The target is a lipocalin-like domain-containing protein from Capnocytophaga.

Target sequence: MRKLVGLAAVLALMGACSKKNASLEGNWKIGTITVNGKTQPLDDCTQKTYLSFGKDSITYHSFVAFDNCKENISSLAYVATSDSIKVTNELKRIERSHYQIKGDTLTITDEAEIRGQKLVSKVKLIRMTSDK

Starting antibody Fv (VH and VL, each numbered sequentially): VH: QVQLVQSGAEVKKPGASVKVSCKASGYGLFDRFIHWVRQAPGQGLEWMGYIDRHTGGAKYNEKFRGKATMTSDTSASTAYMELSSLRSDDTAVYYCARGVGQLLILFYWGQGTTVTVSS VL: DIVMTQSPSTLSASVGDRVTITCKASQDINEYLAWYQQKPGKAPKLLISDADTLLSGVPSRFSGSGSGTEFTLTISSLQPDDFATYFCQQYLKSPATFGQGTKLEIK

Co-folded model of the target and the binder:
């Protein structure tokens, strides 16, 4: 259990923060998608997909096979807590996904249930190096 | 909580067109795509394609190129599929469905829209 | 396109029977196969992903197996609620394709 006791204590008195050591901001390349623990296939275009998390928006850089793998860009507003990403959808309703950052891996988890049928999906993304 | 609600049944004459709507709710971060699946009476299921609701880009099964046009209205969280130049063999139930992200496995299905084409 | 062929097209069985439905892919799809159940007038319901993984809430009497080009869905002890049509679907490559269906009828 390692604490930043000396320096962190001074900063805590000044800013009153819980140290969440992982930052969502940056670029994240899609790695794997699992559904109920099983890795799913991704076509070559989809594998190029990456997300850019800014301060208050997520920009999707999607690549779609039907258009010769051309980049499609869209953005959504988001707010994050320590373990959740909240996105306001087109109807101005908030959708929540759980997330965890471990090293350079971002895991986003969605759970859905309808009529007793449960689906747990996990998208693992890898932090991109400083290449635009 | 996830729901896909489709427009009601349609009866059309040959040569007309029809536009089926699919209103979707309960999105995760990667749930942008709405898929369309056809089922003719007493027949199996045919994947028609999907649309990216955010960009309007669509991927079509080659079989339905020129017959189906997929569009979306992000302000209403609704996807549309228009079938043109209807013939009697376009009579079918049309489902919208979605999976997880860009996966072709279809976890959530709308209730279906019956389109009947008769002279 | 990957062609999915189910057999049999119709299966008659009694409550309590063990039934097996097969699905053959025209090319190697690894384990990227789903099974759906459809009752008359209703949308299909996903039962199994990845050839062998039951979704939550699906009764344990359902099981799937296979990889590559040959796959099976097994119901170990048929219940009245299981009389329906079953479809397999490959999702390795676009376009996604379905088997023609197997109608499971009460004997």
């Amino acid at each position: 259990m390692r604490k930043l006791v000396g320096l962190a204590a001074v900063l805590a008195l000044m800013g009153a923060c819980s140290k969440k050591n992982a930052s969502l901001e940056g670029n994240w390349k899609i790695g794997t998608i699992t559904v109920n623990g099983k890795t799913q296939p991704l076509d070559d275009c989809t594998q190029k997909t990456y997300l850019s998390f800014g301060k208050d928006s997520i920009t999707y850089h999607s690549f779609v096979a039907f258009d010769n793998c051309k980049e499609n860009i869209s953005s959504l507003a988001y707010v994050a807590t320590s373990d959740s990403i909240k996105v306001t959808n087109e109807l101005k309703r908030i959708e929540r996904s759980h997330y965890q950052i471990k090293g350079d891996t971002l895991t986003i988890t969605d759970e859905a249930e309808i009529r007793g049928q449960k689906l747990v999906s996990k998208v693992k993304l890898i932090r991109m190096t400083s290449d635009k | 909580q996830v729901q896909l609600v489709q427009s009601g049944a349609e009866v059309k004459k040959p040569g007309a067109s029809v536009k089926v709507s699919c209103k979707a709710s309960g999105y995760g971060l990667f749930d942008r795509f709405i898929h369309w699946v056809r089922q003719a009476p007493g027949q199996g299921l045919e994947w028609m394609g999907y649309i990216d609701r955010h960009t309007g880009g669509a991927k079509y099964n080659e079989k339905f190129r020129g017959k189906a046009t997929m569009t979306s209205d992000t302000s209403a969280s609704t996807a549309y599929m228009e079938l043109s130049s209807l013939r009697s063999d376009d009579t079918a139930v049309y489902y919208c469905a979605r999976g997880v992200g860009q996966l072709l496995i279809l976890f959530y299905w709308g209730q279906g829209t019956t389109v009947t084409v008769s002279s | 396109d990957i062609v999915m062929t189910q057999s049999p097209s119709t299966l008659s069985a009694s409550v309590g029977d063990r039934v097996t439905i097969t699905c053959k892919a025209s090319q190697d799809i690894n384990e990227y196969l789903a099974w759906y159940q459809q009752k008359p007038g209703k949308a299909p319901k996903l039962l199994i992903s990845d050839a062998d993984t039951l979704l939550s809430g699906v009764p344990s009497r359902f099981s799937g197996s296979g990889s590559g080009t040959e796959f099976t869905l097994t119901i170990s002890s048929l219940q009245p609620d299981d009389f329906a049509t079953y479809f397999c679907q490959q999702y390795l490559k676009s376009p996604a394709t379905f088997g023609q269906g197997t109608k499971l009828e009460i004997k």

All structures and binding effects here are computational predictions, not measurements.

Round 1 pairs VL Leu55Gln with VL Tyr91His. The leucine only grazes target Asn36 and Gln117, while the tyrosine rests on target Pro41. The predicted effect is positive, and the pair enters the parent sequence, the best design so far. Both new side chains touch the target only lightly, so the gain may come from hydrogen bonds that appear elsewhere, such as VL Tyr32 to the backbone of target Thr39.

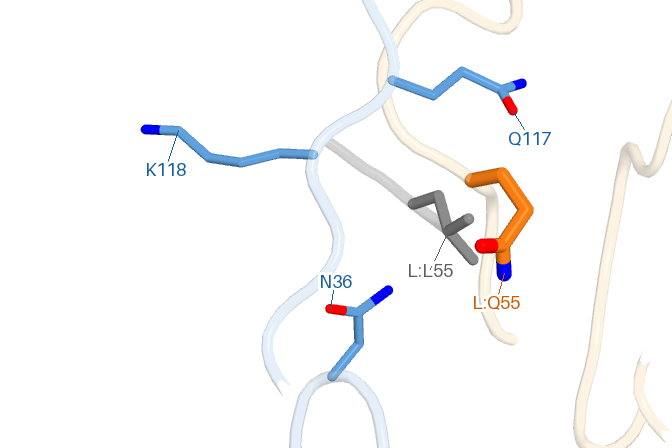
VL Leu55Gln beside target Asn36, Gln117 and Lys118, with the old side chain gray, the new one orange and target residues blue. Dashes in these pictures mark polar contacts in a single prediction; the text follows the consensus of the predictions, so the two can differ.

Round 2 tries VH Phe107Met in CDR-H3, where the ring lies against target Val35 and Leu119. The mutation is predicted to destabilize the complex severely and is dropped. Methionine keeps Val35 but loses Leu119, and the pose shifts. A flexible chain probably spans this hydrophobic patch less well than a broad, rigid ring.

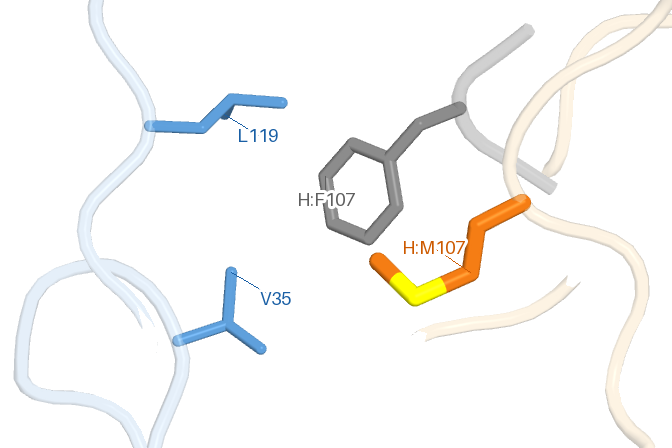
VH Phe107Met with target Val35 and Leu119.

In round 3, VH Gly101Phe replaces a CDR-H3 glycine that has no lasting contact with the target. It comes out ahead in the prediction and is kept. The ring settles against target Ile30, Ile33, Thr46 and Thr49, likely burying nonpolar surface that glycine leaves uncovered.

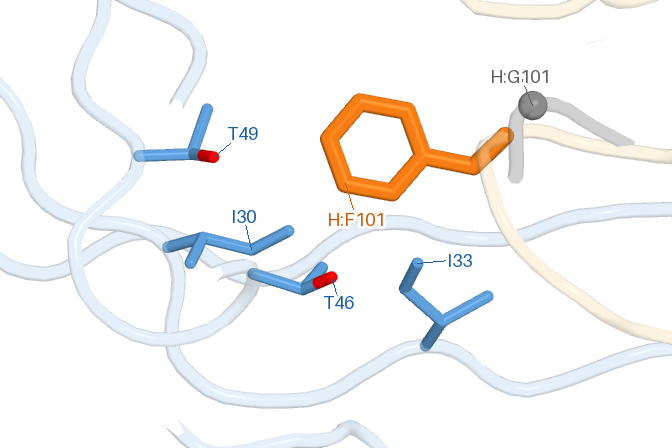
VH Gly101Phe with target Ile30, Ile33, Thr46 and Thr49.

Round 4 combines VH Arg32Ser, VH Phe101Asn and VL Ser56Lys. The arginine leans on target Tyr60, the phenylalanine covers the patch just described, and the serine hydrogen-bonds to the backbone of target Gly116 and Lys118. This variant is expected to be a much weaker binder and is discarded. VH Ser32 makes no stable contact, VH Asn101 retains only target Ile33, and VL Lys56 loses the backbone bonds. Any of these losses could contribute.

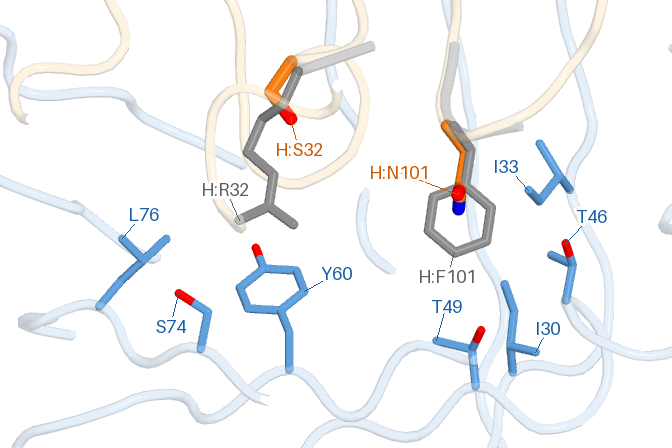
VH Phe101Asn and VH Arg32Ser with target residues including Ile30, Ile33, Thr46, Thr49 and Tyr60.

Round 5 brings VH Phe30Tyr, VL Tyr32Met and VL Thr53Trp. The phenylalanine sits among target Leu51, Ile108 and Val123, the tyrosine touches target Pro41, and the threonine hydrogen-bonds to target Lys38. The predicted effect is strongly negative, so the parent sequence stands. The first two positions keep their partners and the tryptophan spreads over target Asn36 to Lys38, but the pose moves and CDR-H3 loses packing against target Thr46. A hydroxyl in a greasy pocket or the tryptophan's bulk might be responsible, though neither is tested alone.

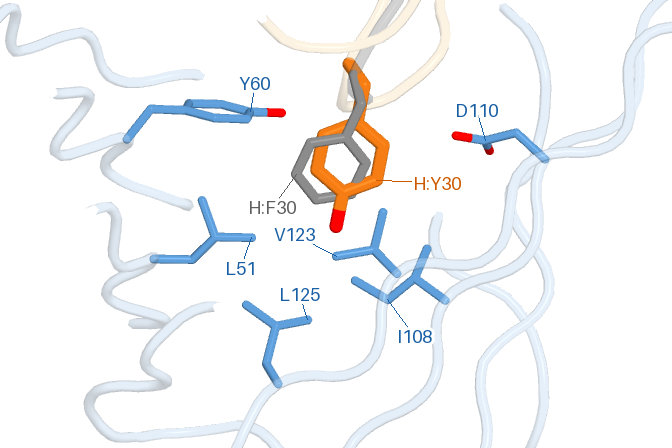
VH Phe30Tyr with target residues including Leu51, Ile108 and Val123.

Round 6 tests VH Gly28Ser, VH His54Asn and VH Phe101Gly. The glycine skims target Asp110, the histidine contacts target Leu76, and the phenylalanine occupies the patch around target Ile30. The set is predicted to be deleterious and is not kept. The serine gains a hydrogen bond to Asp110, but the asparagine hardly reaches Leu76 and the restored glycine vacates its patch. Given round 3, losing the ring is a likely contributor.

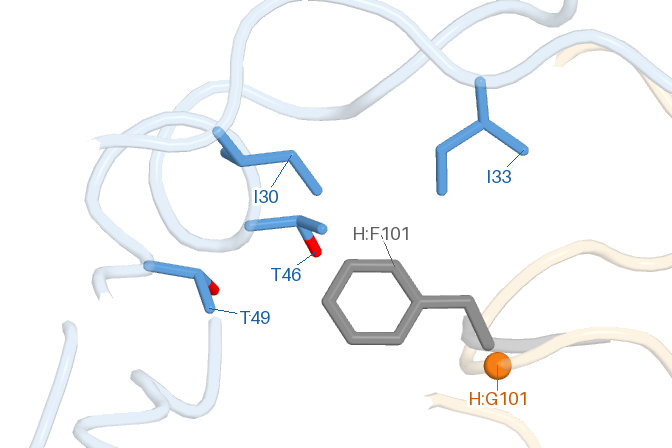
VH Phe101Gly with target Ile30, Ile33, Thr46 and Thr49.

Round 7 makes one mutation, VH Arg32Val, at the arginine lying against target Tyr60. It is predicted to be neutral, leaving the parent sequence unchanged. Valine finds no steady partner, but VH His54 picks up Tyr60, which may compensate. The arginine appears dispensable in this background.

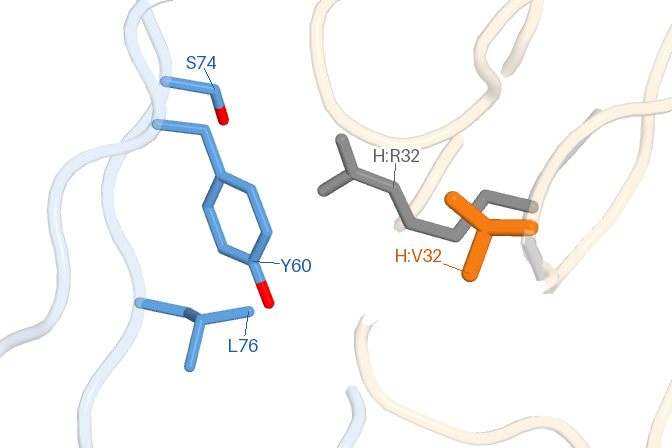
VH Arg32Val with target Tyr60, Ser74 and Leu76.

Round 8 introduces VH Gly28Arg, VH Ala58Leu and VH Lys59Leu. The glycine brushes target Asp110, the alanine brushes target Val64 and Phe66, and the lysine forms a salt bridge with target Asp43. The variant comes out far behind in the prediction and is dropped. It cannot be placed reliably on the target, so there are no contacts to explain the result.

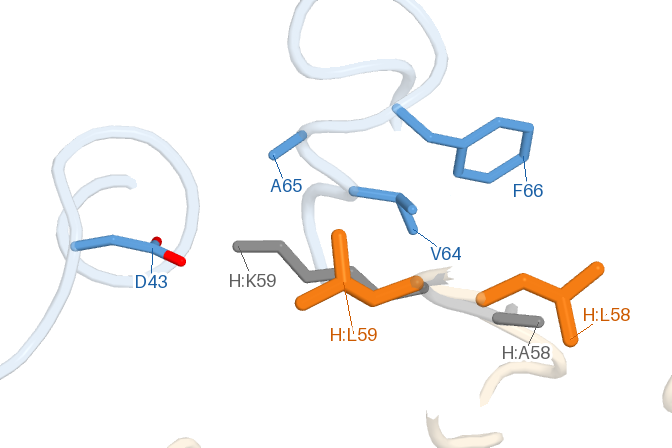
VH Lys59Leu and VH Ala58Leu, overlaid on the parent's pose, with target Asp43, Val64, Ala65 and Phe66.

In round 9, VH Leu103Tyr changes a CDR-H3 residue resting on target Gln40. A weaker binder is expected, and leucine stays. The tyrosine adds target Ile33 and a hydrogen bond to the backbone of target Pro41, yet the pose shifts, and VH Tyr108 and VL Leu46 lose their hydrogen bonds to target Gln117. The larger side chain seems to buy local contacts at the expense of the overall fit.

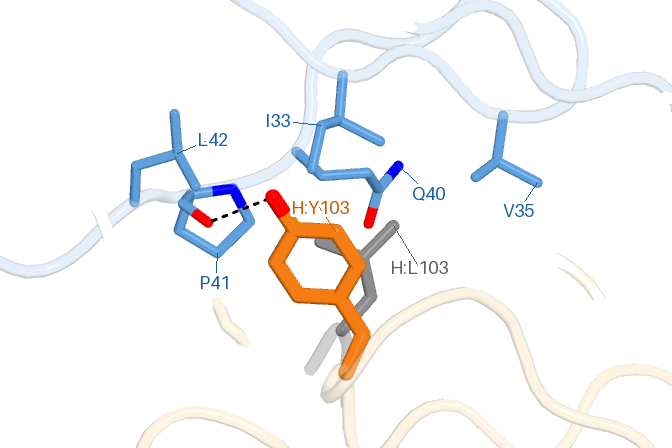
VH Leu103Tyr with target residues including Ile33, Gln40 and Pro41.

Round 10 tries VH Tyr108Thr, where the tyrosine touches target Ile114 and hydrogen-bonds to the backbone of target Gln117. The prediction is essentially unchanged, and the parent sequence keeps its tyrosine. Threonine holds on to Ile114 without the hydrogen bond, suggesting that this bond adds little.

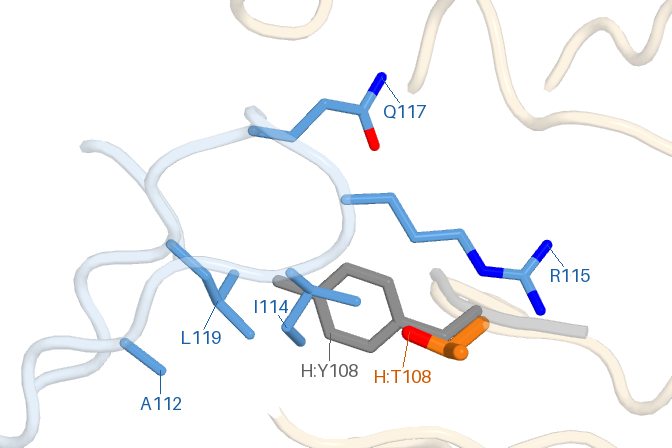
VH Tyr108Thr with target residues including Ile114, Arg115 and Gln117.

Round 11 is VH Val100Ile, at a CDR-H3 position in contact with target Leu119. The mutation is predicted to stabilize the complex and joins the parent sequence. Isoleucine has the same partner, while elsewhere VH Phe30 gains target Tyr60 and VH Lys59 gains target Phe66. The extra carbon may adjust how the binder sits, but the local contacts alone do not explain the gain.

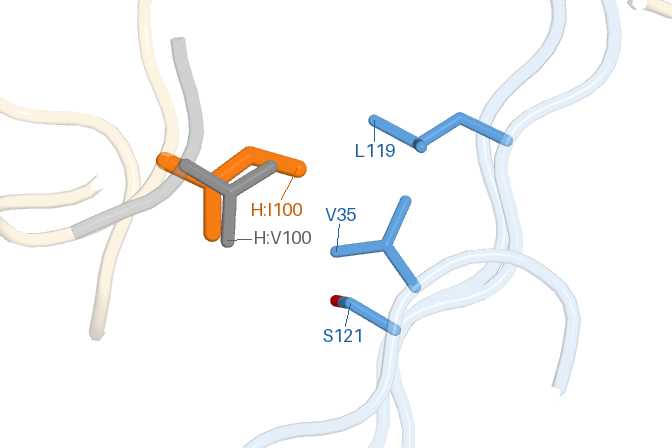
VH Val100Ile with target Val35, Leu119 and Ser121.

Round 12 tests VL His91Thr in CDR-L3, where the histidine lightly touches target Gln40 and Pro41. The predicted effect is negative, so histidine remains. Threonine grazes only Pro41, and VH Phe30 loses target Tyr60. A short, branched side chain may support this region less well, though such faint contacts are thin evidence.

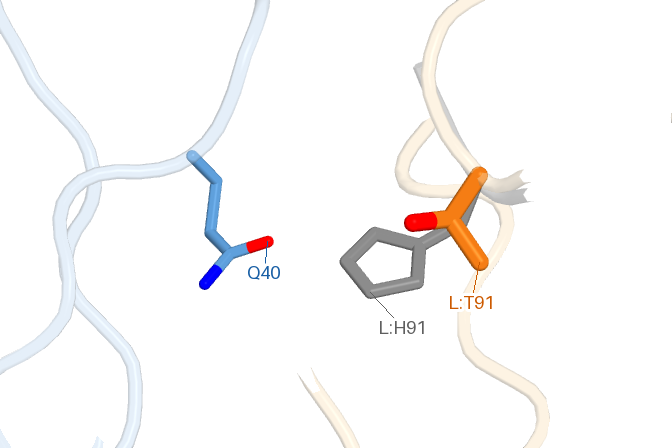
VL His91Thr with target Gln40.

Round 13 combines VH Phe33Ser, VH His54Leu and the reversion VL Gln55Leu. The phenylalanine has no regular target partner, the histidine lies against target Ser74 and Leu76, and the glutamine skims target Asn36 and Gln117. Together they are predicted to be beneficial, and all are carried forward. VH Leu54 keeps the histidine's partners, VL Leu55 now packs against target Gln117, and VH Ser33 still makes no lasting contact. Better nonpolar packing is plausible, but no single mutation can claim the credit.

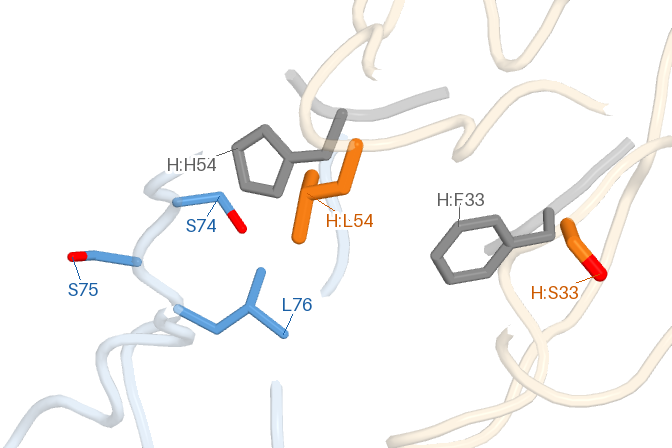
VH His54Leu and VH Phe33Ser with target Ser74, Ser75 and Leu76.

In round 14, VH Ala58Thr alters a CDR-H2 residue that just reaches target Val64 and Phe66. It comes out level in the prediction and is not adopted. Threonine engages those residues just as faintly, which may be why little changes, despite a new salt bridge between VH Arg53 and target Glu90.

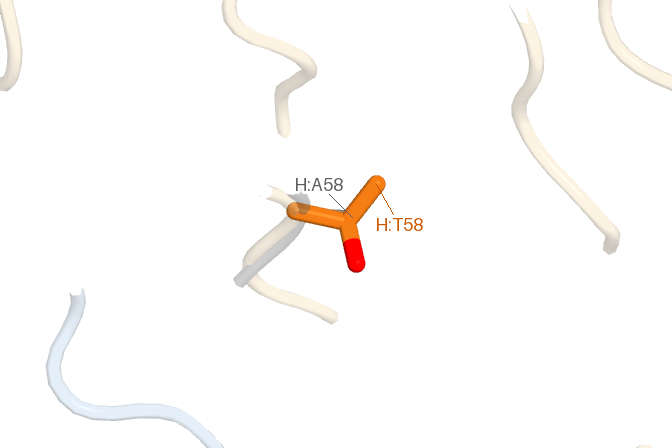
VH Ala58Thr, with no target residue near enough to draw.

Round 15 makes VH Asp31Gly, VH Lys59Glu and VL His91Gln. The aspartate has no persistent contact, the lysine now lies along target Val64 and Phe66, and the histidine grazes target Gln40 and Pro41. The result is expected to be a stronger binder and becomes the parent sequence. The glutamate preserves the packing and adds a hydrogen bond to the backbone of target Ala65, although it sits near the like-charged target Asp43. The glycine and glutamine engage no more than their predecessors, while VH Arg32 gains a salt bridge to target Glu95. Removing the neighboring aspartate might free that arginine, but the individual effects cannot be separated.

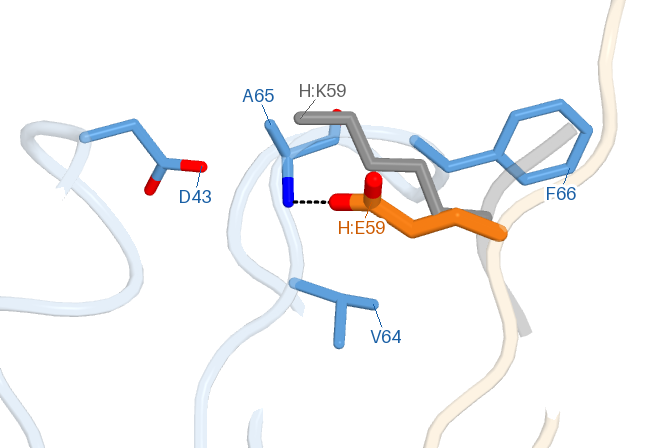
VH Lys59Glu with target Asp43, Val64, Ala65 and Phe66.

Round 16 tries VH Leu54Tyr. The leucine nestles against target Tyr60 and Leu76, and its backbone hydrogen-bonds to target Ser74. The variant comes out behind in the prediction and is set aside. Tyrosine keeps only Leu76, and the salt bridges to target Glu90 and Glu95 disappear. The ring is probably too large to sit as leucine does.

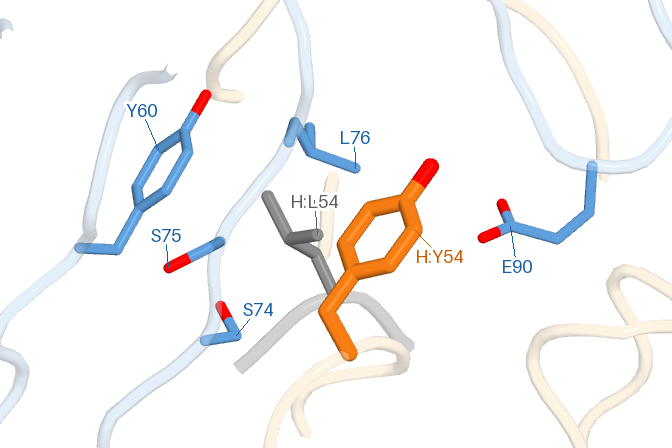
VH Leu54Tyr with target residues including Tyr60, Ser74, Leu76 and Glu90.

The best design is the one from round 15, predicted to be a much stronger binder than the start. It carries VH Asp31Gly, Phe33Ser, His54Leu, Lys59Glu, Val100Ile and Gly101Phe, plus VL Tyr91Gln.

Final sequence: VH: QVQLVQSGAEVKKPGASVKVSCKASGYGLFGRSIHWVRQAPGQGLEWMGYIDRLTGGAEYNEKFRGKATMTSDTSASTAYMELSSLRSDDTAVYYCARGIFQLLILFYWGQGTTVTVSS VL: DIVMTQSPSTLSASVGDRVTITCKASQDINEYLAWYQQKPGKAPKLLISDADTLLSGVPSRFSGSGSGTEFTLTISSLQPDDFATYFCQQQLKSPATFGQGTKLEIK

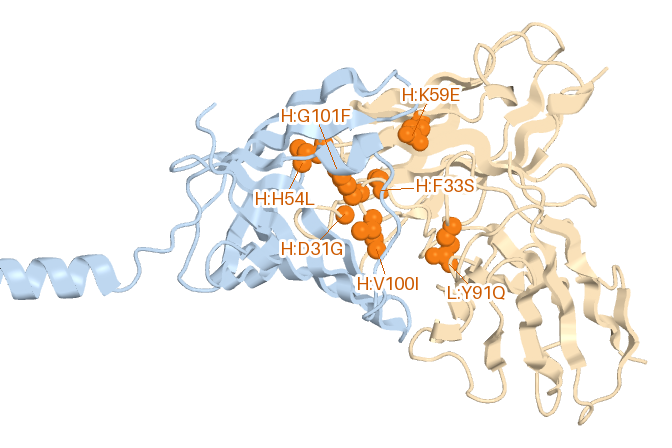
The whole final complex, with the target pale blue, the binder pale orange and side chains that differ from the start as orange spheres.

Against this target, the predictions favor hydrophobic side chains of well-matched size. In CDR-H3, single mutations support VH Phe101 near target Thr46 and Thr49, and VH Ile100 and Phe107 around target Leu119. In CDR-H1, VH Leu29 and Phe30 sit among the nonpolar strand residues around target Ile108, although the leucine is never varied. In CDR-H2, VH Leu54 suits target Tyr60 and Leu76, and a long polar side chain at VH 59 can lie along target Val64 and Phe66.

Polar contacts complete the modelled interface, including VL Asp50 and Asp52 with target Gln40 and Lys38, and VL Leu46 and Ser56 with target Gln117 and Lys118. VL 91 accommodates histidine or glutamine, while VH Arg32 and Tyr108 each accept a smaller replacement when tested alone.

The predictions disfavor stripping the ring from VH 101 or 107, enlarging VH Leu54 or Leu103 to tyrosine, and placing threonine at VL 91. An added hydrogen bond is no guarantee of a predicted gain, especially when it comes with a shifted pose or lost packing.